Target, a PAS domain-containing protein: MAQQPIELILLKQWATYIAIPLWIMDEAGNLVFYNEPAESVLGERFDEAGRINAEDLADKFQTRGIDGEPLESKELPIMVALTEGHPAHLALQIRSVDGEWREIQVSAIPIEGEGGRHLGAFAMFWETSQP

Starting minibinder: QNLNDFSKEEIIKYFKDLAKRIKKQLKKFIKQDDEGKEKIEEFIKELEEAPDKEVAKLEEEEDN

Folding the sequences together gives this model.
């Protein structure tokens, strides 16, 4: 079994203490963790959802633009950070497990190890316009 | 390798180094694009505090 880089292991441990919703992907684009604040937005606990392959994520957590138009996976900030290797930000809607669409702001950056090794990406996000 | 191959001091160093790299990227990003700046600055503050929280947790486990 391939071991995760120590940087990802530590980031996952740290994410449990952060009050801001956080979503972590490995180098292959698999979802490897999201924290409890993120569970409130997504509507599902990570210990129930588990690790999700990149190709299955869109079916699980559907996204669309603020205008309700389809949004391709490559446009998502975390996918931009993962594949293009630079930070990205976008406002978008995500569908929680209960079927409700929620408007969020997303900022993502690549996870780089020593020597610039590409290890994955993570995103922080938050709900907007909640009266 | 796994965490058992590292001392507590090495683990903290790895995390501090990771946090520095993340902080540098985020600070550069918000200078060029201030969308979400306040939330990102809040995240940076949490990131700066995280190594101390990890140290405290590791010390509690040793005392027990």
């Amino acid at each position: 079994m391939a071991q995760q880089p120590i940087e990802l292991i530590l980031l996952k441990q740290w994410a449990t203490y952060i009050a801001i919703p956080l979503w972590i992907m490995d180098e292959a684009g698999n979802l490897v963790f999201y924290n409890e604040p993120a569970e409130s937005v997504l509507g599902e606990r990570f210990d129930e959802a588990g690790r999700i392959n990149a190709e299955d994520l869109a079916d699980k957590f559907q996204t669309r633009g603020i205008d309700g138009e389809p949004l391709e996976s490559k446009e998502l900030p975390i996918m931009v950070a993962l594949t293009e290797g630079h930070p990205a930000h976008l406002a978008l809607q995500i569908r929680s497990v209960d079927g409700e669409w929620r408007e969020i702001q997303v900022s993502a950056i690549p996870i780089e190890g020593e020597g610039g090794r590409h290890l994955g990406a993570f995103a922080m996000f938050w709900e907007t316009s909640q009266p | 390798q796994n965490l058992n191959d590292f001392s507590k001091e090495e683990i903290i160093k790895y995390f501090k180094d990771l946090a520095k790299r993340i902080k540098k990227q985020l600070k550069k990003f918000i200078k060029q694009d201030d969308e979400g700046k306040e939330k990102i600055e809040e995240f940076i503050k949490e990131l700066e505090e995280a190594p101390d929280k990890e140290v405290a947790k590791l010390e509690e486990e040793e005392d027990n």

Nothing was measured in an assay; all structures and effects on binding are model predictions.

## Round 1: Q1S+L26I+F43L

The modeled complex suggested that Q1S+L26I+F43L loosened binding relative to the starting design. Binder F43 had filled a hydrophobic patch, and the smaller leucine lost target I18, I20 and M124. Binder I26 also lost M124, while S1 gained a backbone hydrogen bond to target Q4. Thinner packing probably explained the loss, though no substitution was tested alone.

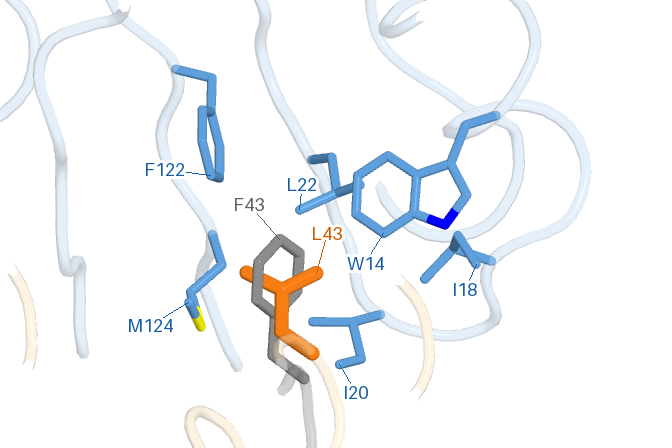
F43L beside target W14, I18, I20, L22, F122 and M124, with the old side chain gray, the new one orange and target residues blue. These views use one predicted model apiece and draw its polar contacts as dashes; a bond that most other predictions lack is treated as absent in the text.

## Round 2: K39R

In the K39R variant, the predicted interaction was preserved. Arginine lay against target W126 as lysine had, suggesting that either long side chain could cover the ring. The starting design was kept.

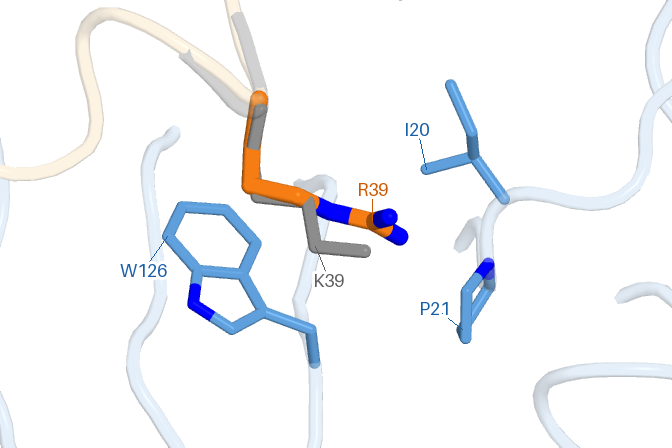
K39R with target I20, P21 and W126.

## Round 3: A19L

The A19L variant's modeled grip was no tighter or looser than before. Leucine reached target W14 where alanine had no steady contact, but binder K57 slipped off target Y17, possibly offsetting the gain. It was not adopted.

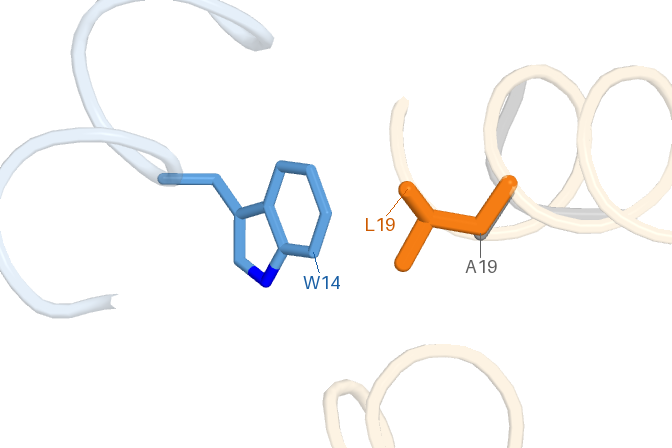
A19L beside target W14.

## Round 4: F15A+Q25K+L47P

Modeling suggested that, upon F15A+Q25K+L47P, the binder lost affinity. It could not be placed reliably, so its new contacts were unknown. Binder F15 had touched target L10 and W14, L47 also W14, and Q25 target I109 and P110. Uncovering W14 and putting proline into helix 2 were plausible causes.

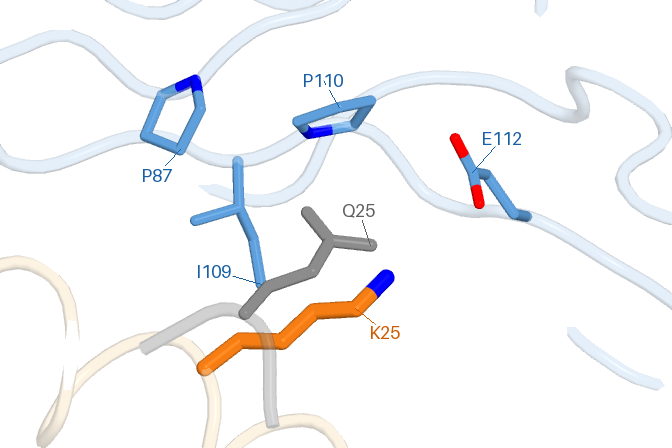
Q25K with target P87, I109, P110 and E112.

## Round 5: L3S

Against the best design so far, L3S was predicted to be the weaker binder. The loop leucine had rested on target I6 and I9, whereas serine made no lasting contact, probably being too small and polar for that hydrophobic pair.

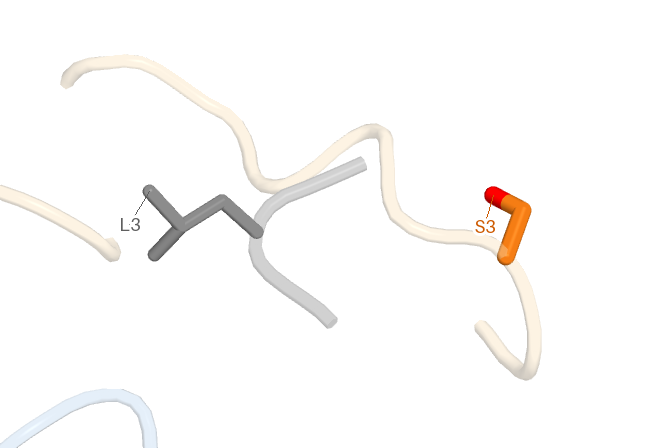
L3S, with the old binder laid onto the new pose.

## Round 6: I22T

The model suggested that I22T left affinity where it was. Threonine kept target F122 but lost I109, while binder Q25 gained a hydrogen bond to the backbone of target P110, perhaps in compensation. Isoleucine stayed.

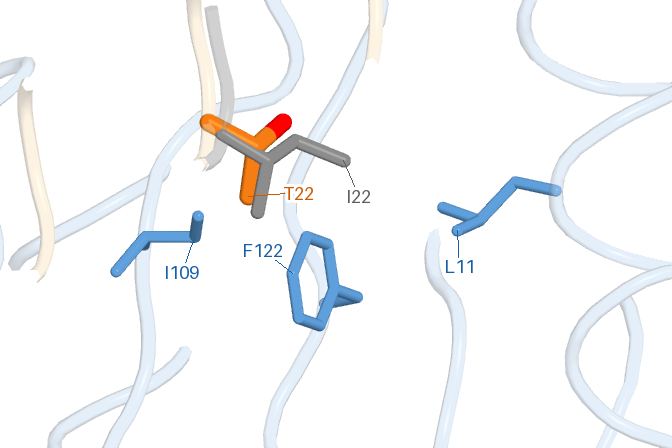
I22T with target L11, I109 and F122.

## Round 7: G36L

In the modeled complex, G36L loosened binding. Glycine had only grazed target H89 and W126, and leucine pressed against both. However, binder E35 lost H89 and binder F43 lost target W14, so bulk in this loop may have shifted the fit.

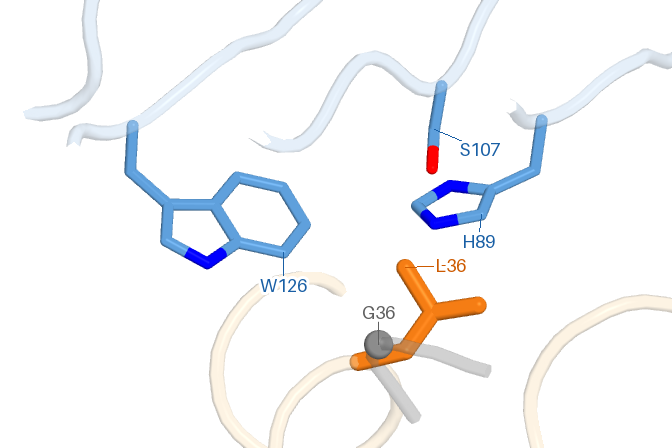
G36L with target H89, S107 and W126.

## Round 8: F15H+K39R+E46Q

In the F15H+K39R+E46Q variant, the predicted interaction was strengthened, and all three substitutions were carried forward. Binder H15 kept phenylalanine's contacts with target L10 and W14 and added a hydrogen bond to W14. Where glutamate had merely brushed W14, binder Q46 met target I18 and hydrogen-bonded to the backbone of target A19.

Binder R39 stayed on target W126. Because K39R alone had been neutral, the new polar contacts were the likelier cause, though their contributions could not be separated.

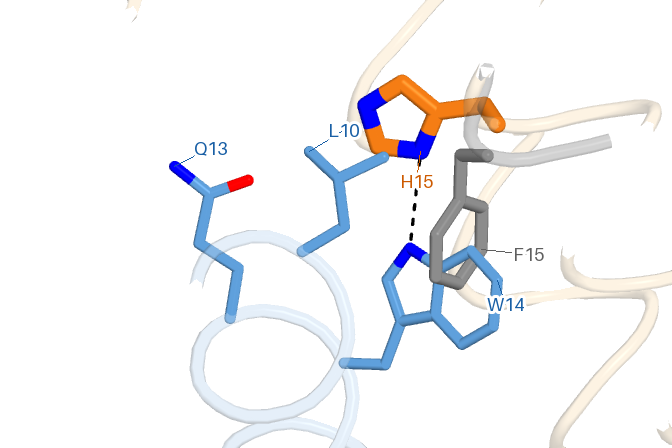
F15H with target L10, Q13 and W14.

## Round 9: F6L+Y14F+F43Y

The F6L+Y14F+F43Y variant's computed grip was looser than that of the round 8 design. Binder L6 still touched target I6, F14 kept target I6 and E7, and Y43 held its hydrophobic patch and added target I20. These contacts did not explain the loss, although burying tyrosine's hydroxyl may have been costly.

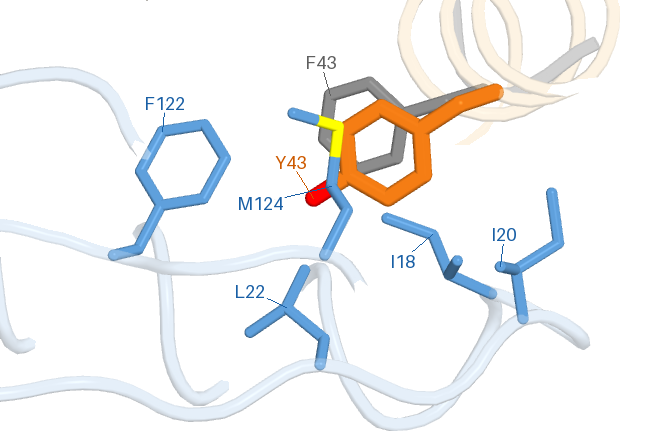
F43Y among target I18, I20, L22, F122 and M124.

## Round 10: P51A

Modeling suggested that, upon P51A, the binder gained a great deal of affinity, making this the best design so far. Both residues leaned on target W14, so contacts did not account for the gain. Proline lacks the backbone NH that helices use for hydrogen bonding, and alanine may have steadied helix 2 against the target.

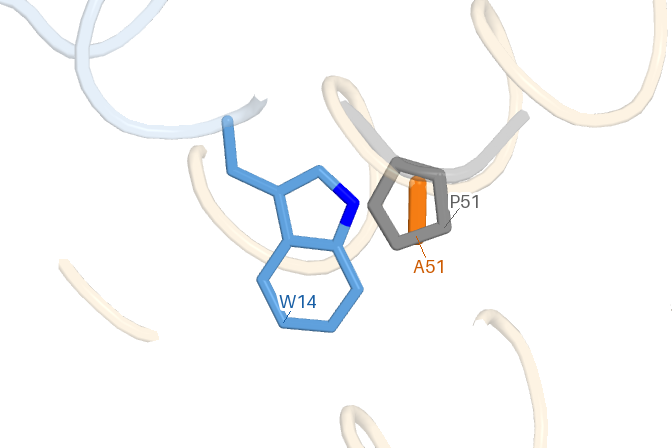
P51A beside target W14.

## Round 11: Q1V+I22L+E54R

Against the round 10 design, Q1V+I22L+E54R was predicted to be the weaker binder. Binder V1 gained target I6 and a backbone hydrogen bond to Q4, and binder R54 bonded to target Q13 as well as Y17. However, binder position 22 lost target I109 and binder L26 lost target M124. Central packing may have outweighed gains at the edges.

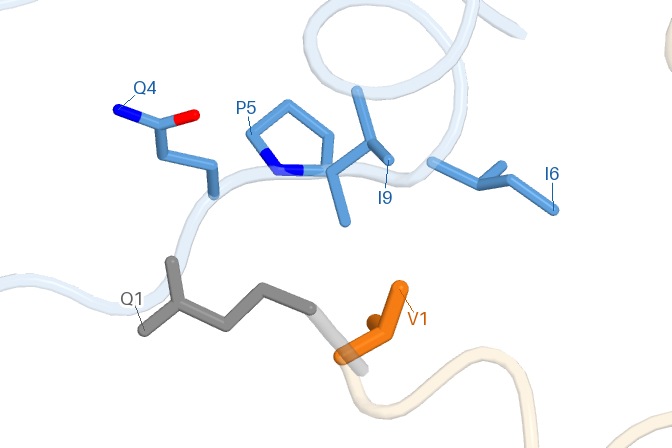
Q1V with target Q4, P5, I6 and I9, the old binder laid onto the new pose.

## Round 12: F6V+Y14I+Q46N

The model suggested that F6V+Y14I+Q46N left affinity lower than before. Binder V6 scarcely reached target I6, which phenylalanine had covered. Binder I14 traded target E114 for L10, and N46 kept the bond to the backbone of target A19. Poorer coverage of I6 was a plausible cause, but was not isolated.

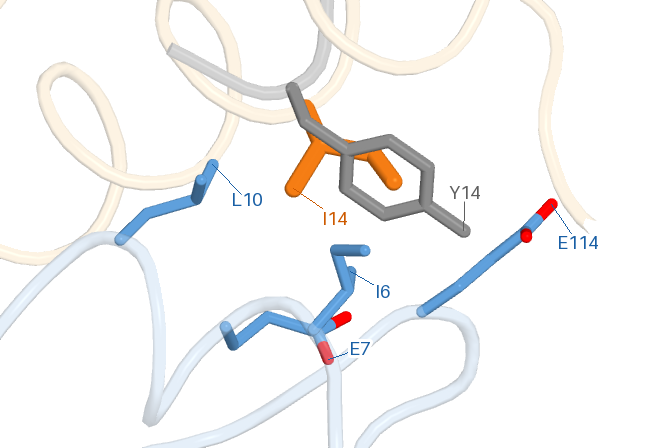
Y14I with target I6, E7, L10 and E114.

## Round 13: Y14A

The modeled complex suggested that Y14A did not change binding. Alanine kept target I6 while giving up E7 and E114, implying that the tyrosine ring added little there. The best design so far retained tyrosine.

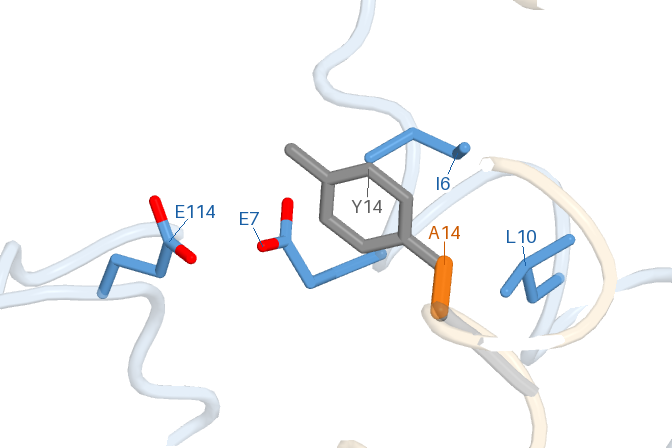
Y14A with target I6, E7, L10 and E114.

## Round 14: A50D

In the A50D variant, the computed interaction was weakened. Alanine had nestled against target W14 and Y17. Aspartate kept only W14, while binder H15 lost its hydrogen bond to that residue and binder K53 left Y17. A carboxylate probably suited this aromatic surface poorly, since shielding a charge from water is costly.

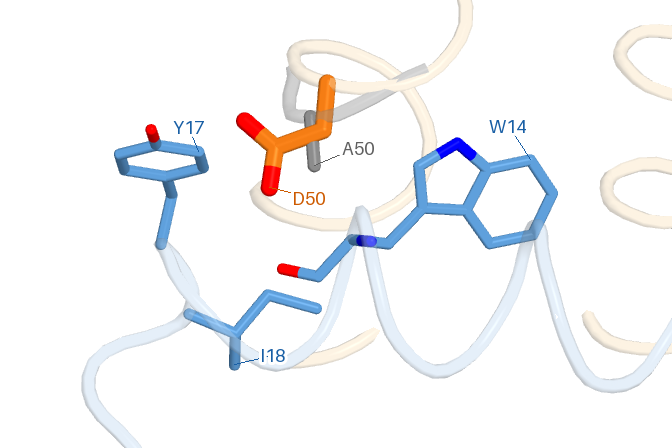
A50D with target W14, Y17 and I18.

## Round 15: Q46L+A51V+K53R

The Q46L+A51V+K53R variant's predicted grip was about as tight as before, and it was not adopted. Binder L46 exchanged the hydrogen bond to target A19 for hydrophobic contact with target I18 and I20, possibly an even trade. Binder V51 and R53 remained on target W14 and Y17, respectively.

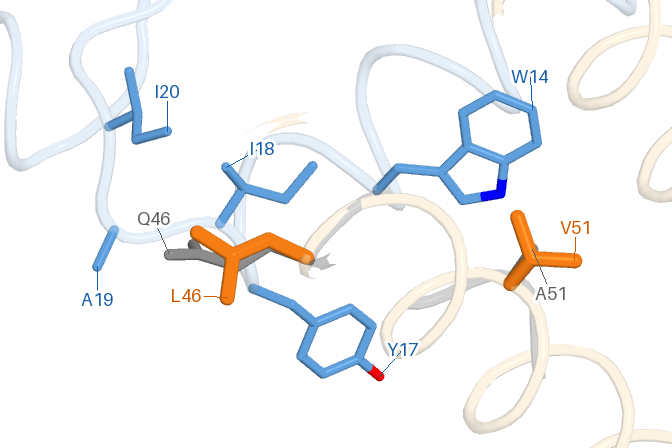
Q46L+A51V with target W14, Y17, I18, A19 and I20.

## Round 16: K53I

Modeling suggested that, upon K53I, the binder retained its affinity. Isoleucine lay against target Y17 as lysine had, so that contact apparently needed no positive charge. Lysine stayed.

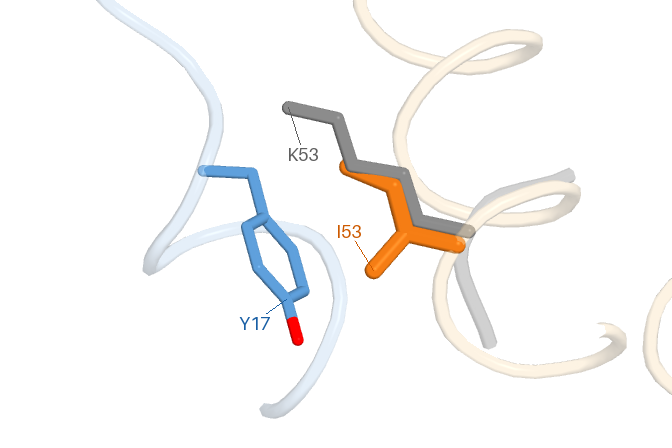
K53I beside target Y17.

## Round 17: D33S

Against the best design so far, D33S was predicted to be an equally good binder. The loop aspartate had only skimmed target H89, so little seemed lost when serine made no steady contact. It was not carried forward.

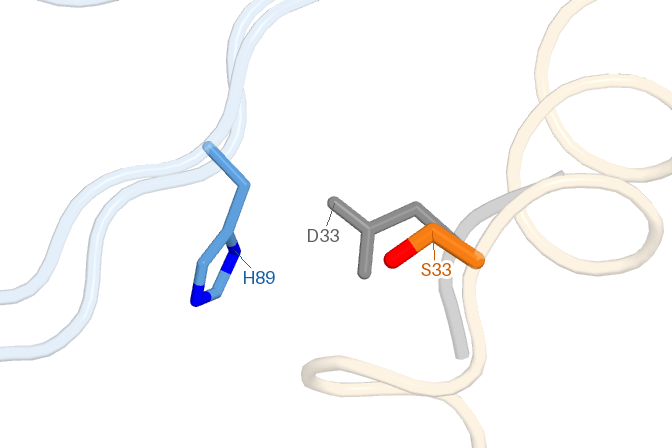
D33S near target H89.

## Round 18: I40F

The model suggested that I40F lowered affinity. Isoleucine had touched target M124, and phenylalanine also reached S107 and W126, but binder E35 lost target H89. As with G36L, added bulk may have crowded this region.

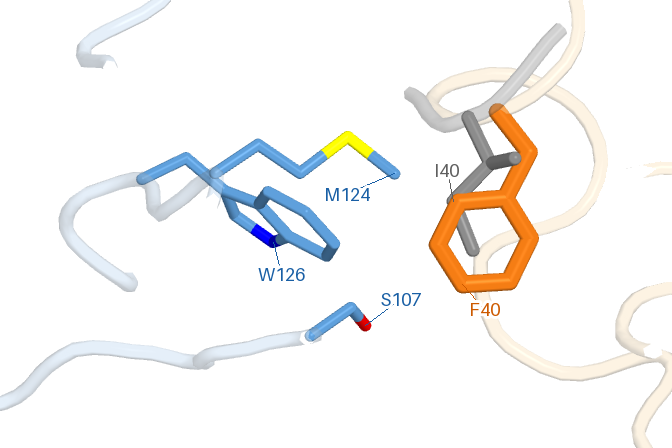
I40F with target S107, M124 and W126.

## Final design

The best design overall came from round 10. It carried F15H+K39R+E46Q+P51A and was predicted to bind far better than the start, with a confidently modeled interface.

Final sequence: QNLNDFSKEEIIKYHKDLAKRIKKQLKKFIKQDDEGKERIEEFIKQLEEAADKEVAKLEEEEDN

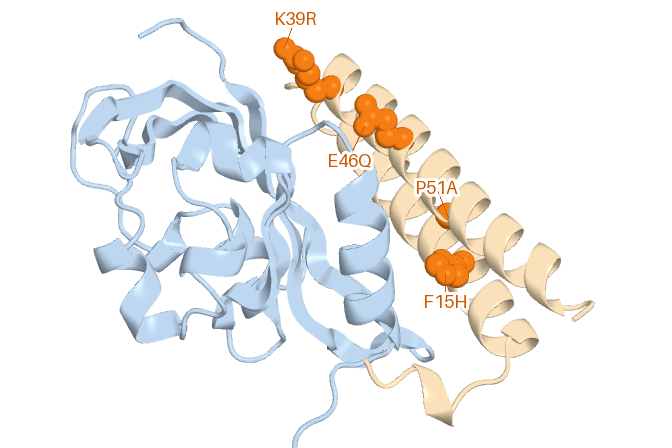
The final complex, with the target pale blue, the binder pale orange and side chains that differ from the start as orange spheres.

## What the target wants

The predictions favored hydrophobic cover of the target's strands around I109, F122 and M124, supplied by binder I22, L26, I40 and F43. Threonine was tolerated at 22, while both variants replacing F43 fared worse, though each carried other substitutions. Target I6 called for leucine at binder position 3 and possibly phenylalanine at 6.

Around target W14 and Y17, the models favored small, uncharged binder A50 and, most clearly, alanine over proline at 51. Hydrogen-bonding H15 and Q46 arrived together in a favorable variant, although leucine appeared workable at 46. Binder positions 14, 33, 39 and 53 tolerated change.

The predictions argued against proline in helix 2, a small polar residue at 3, negative charge at 50 and extra bulk at 36 or 40, even where that bulk added contacts.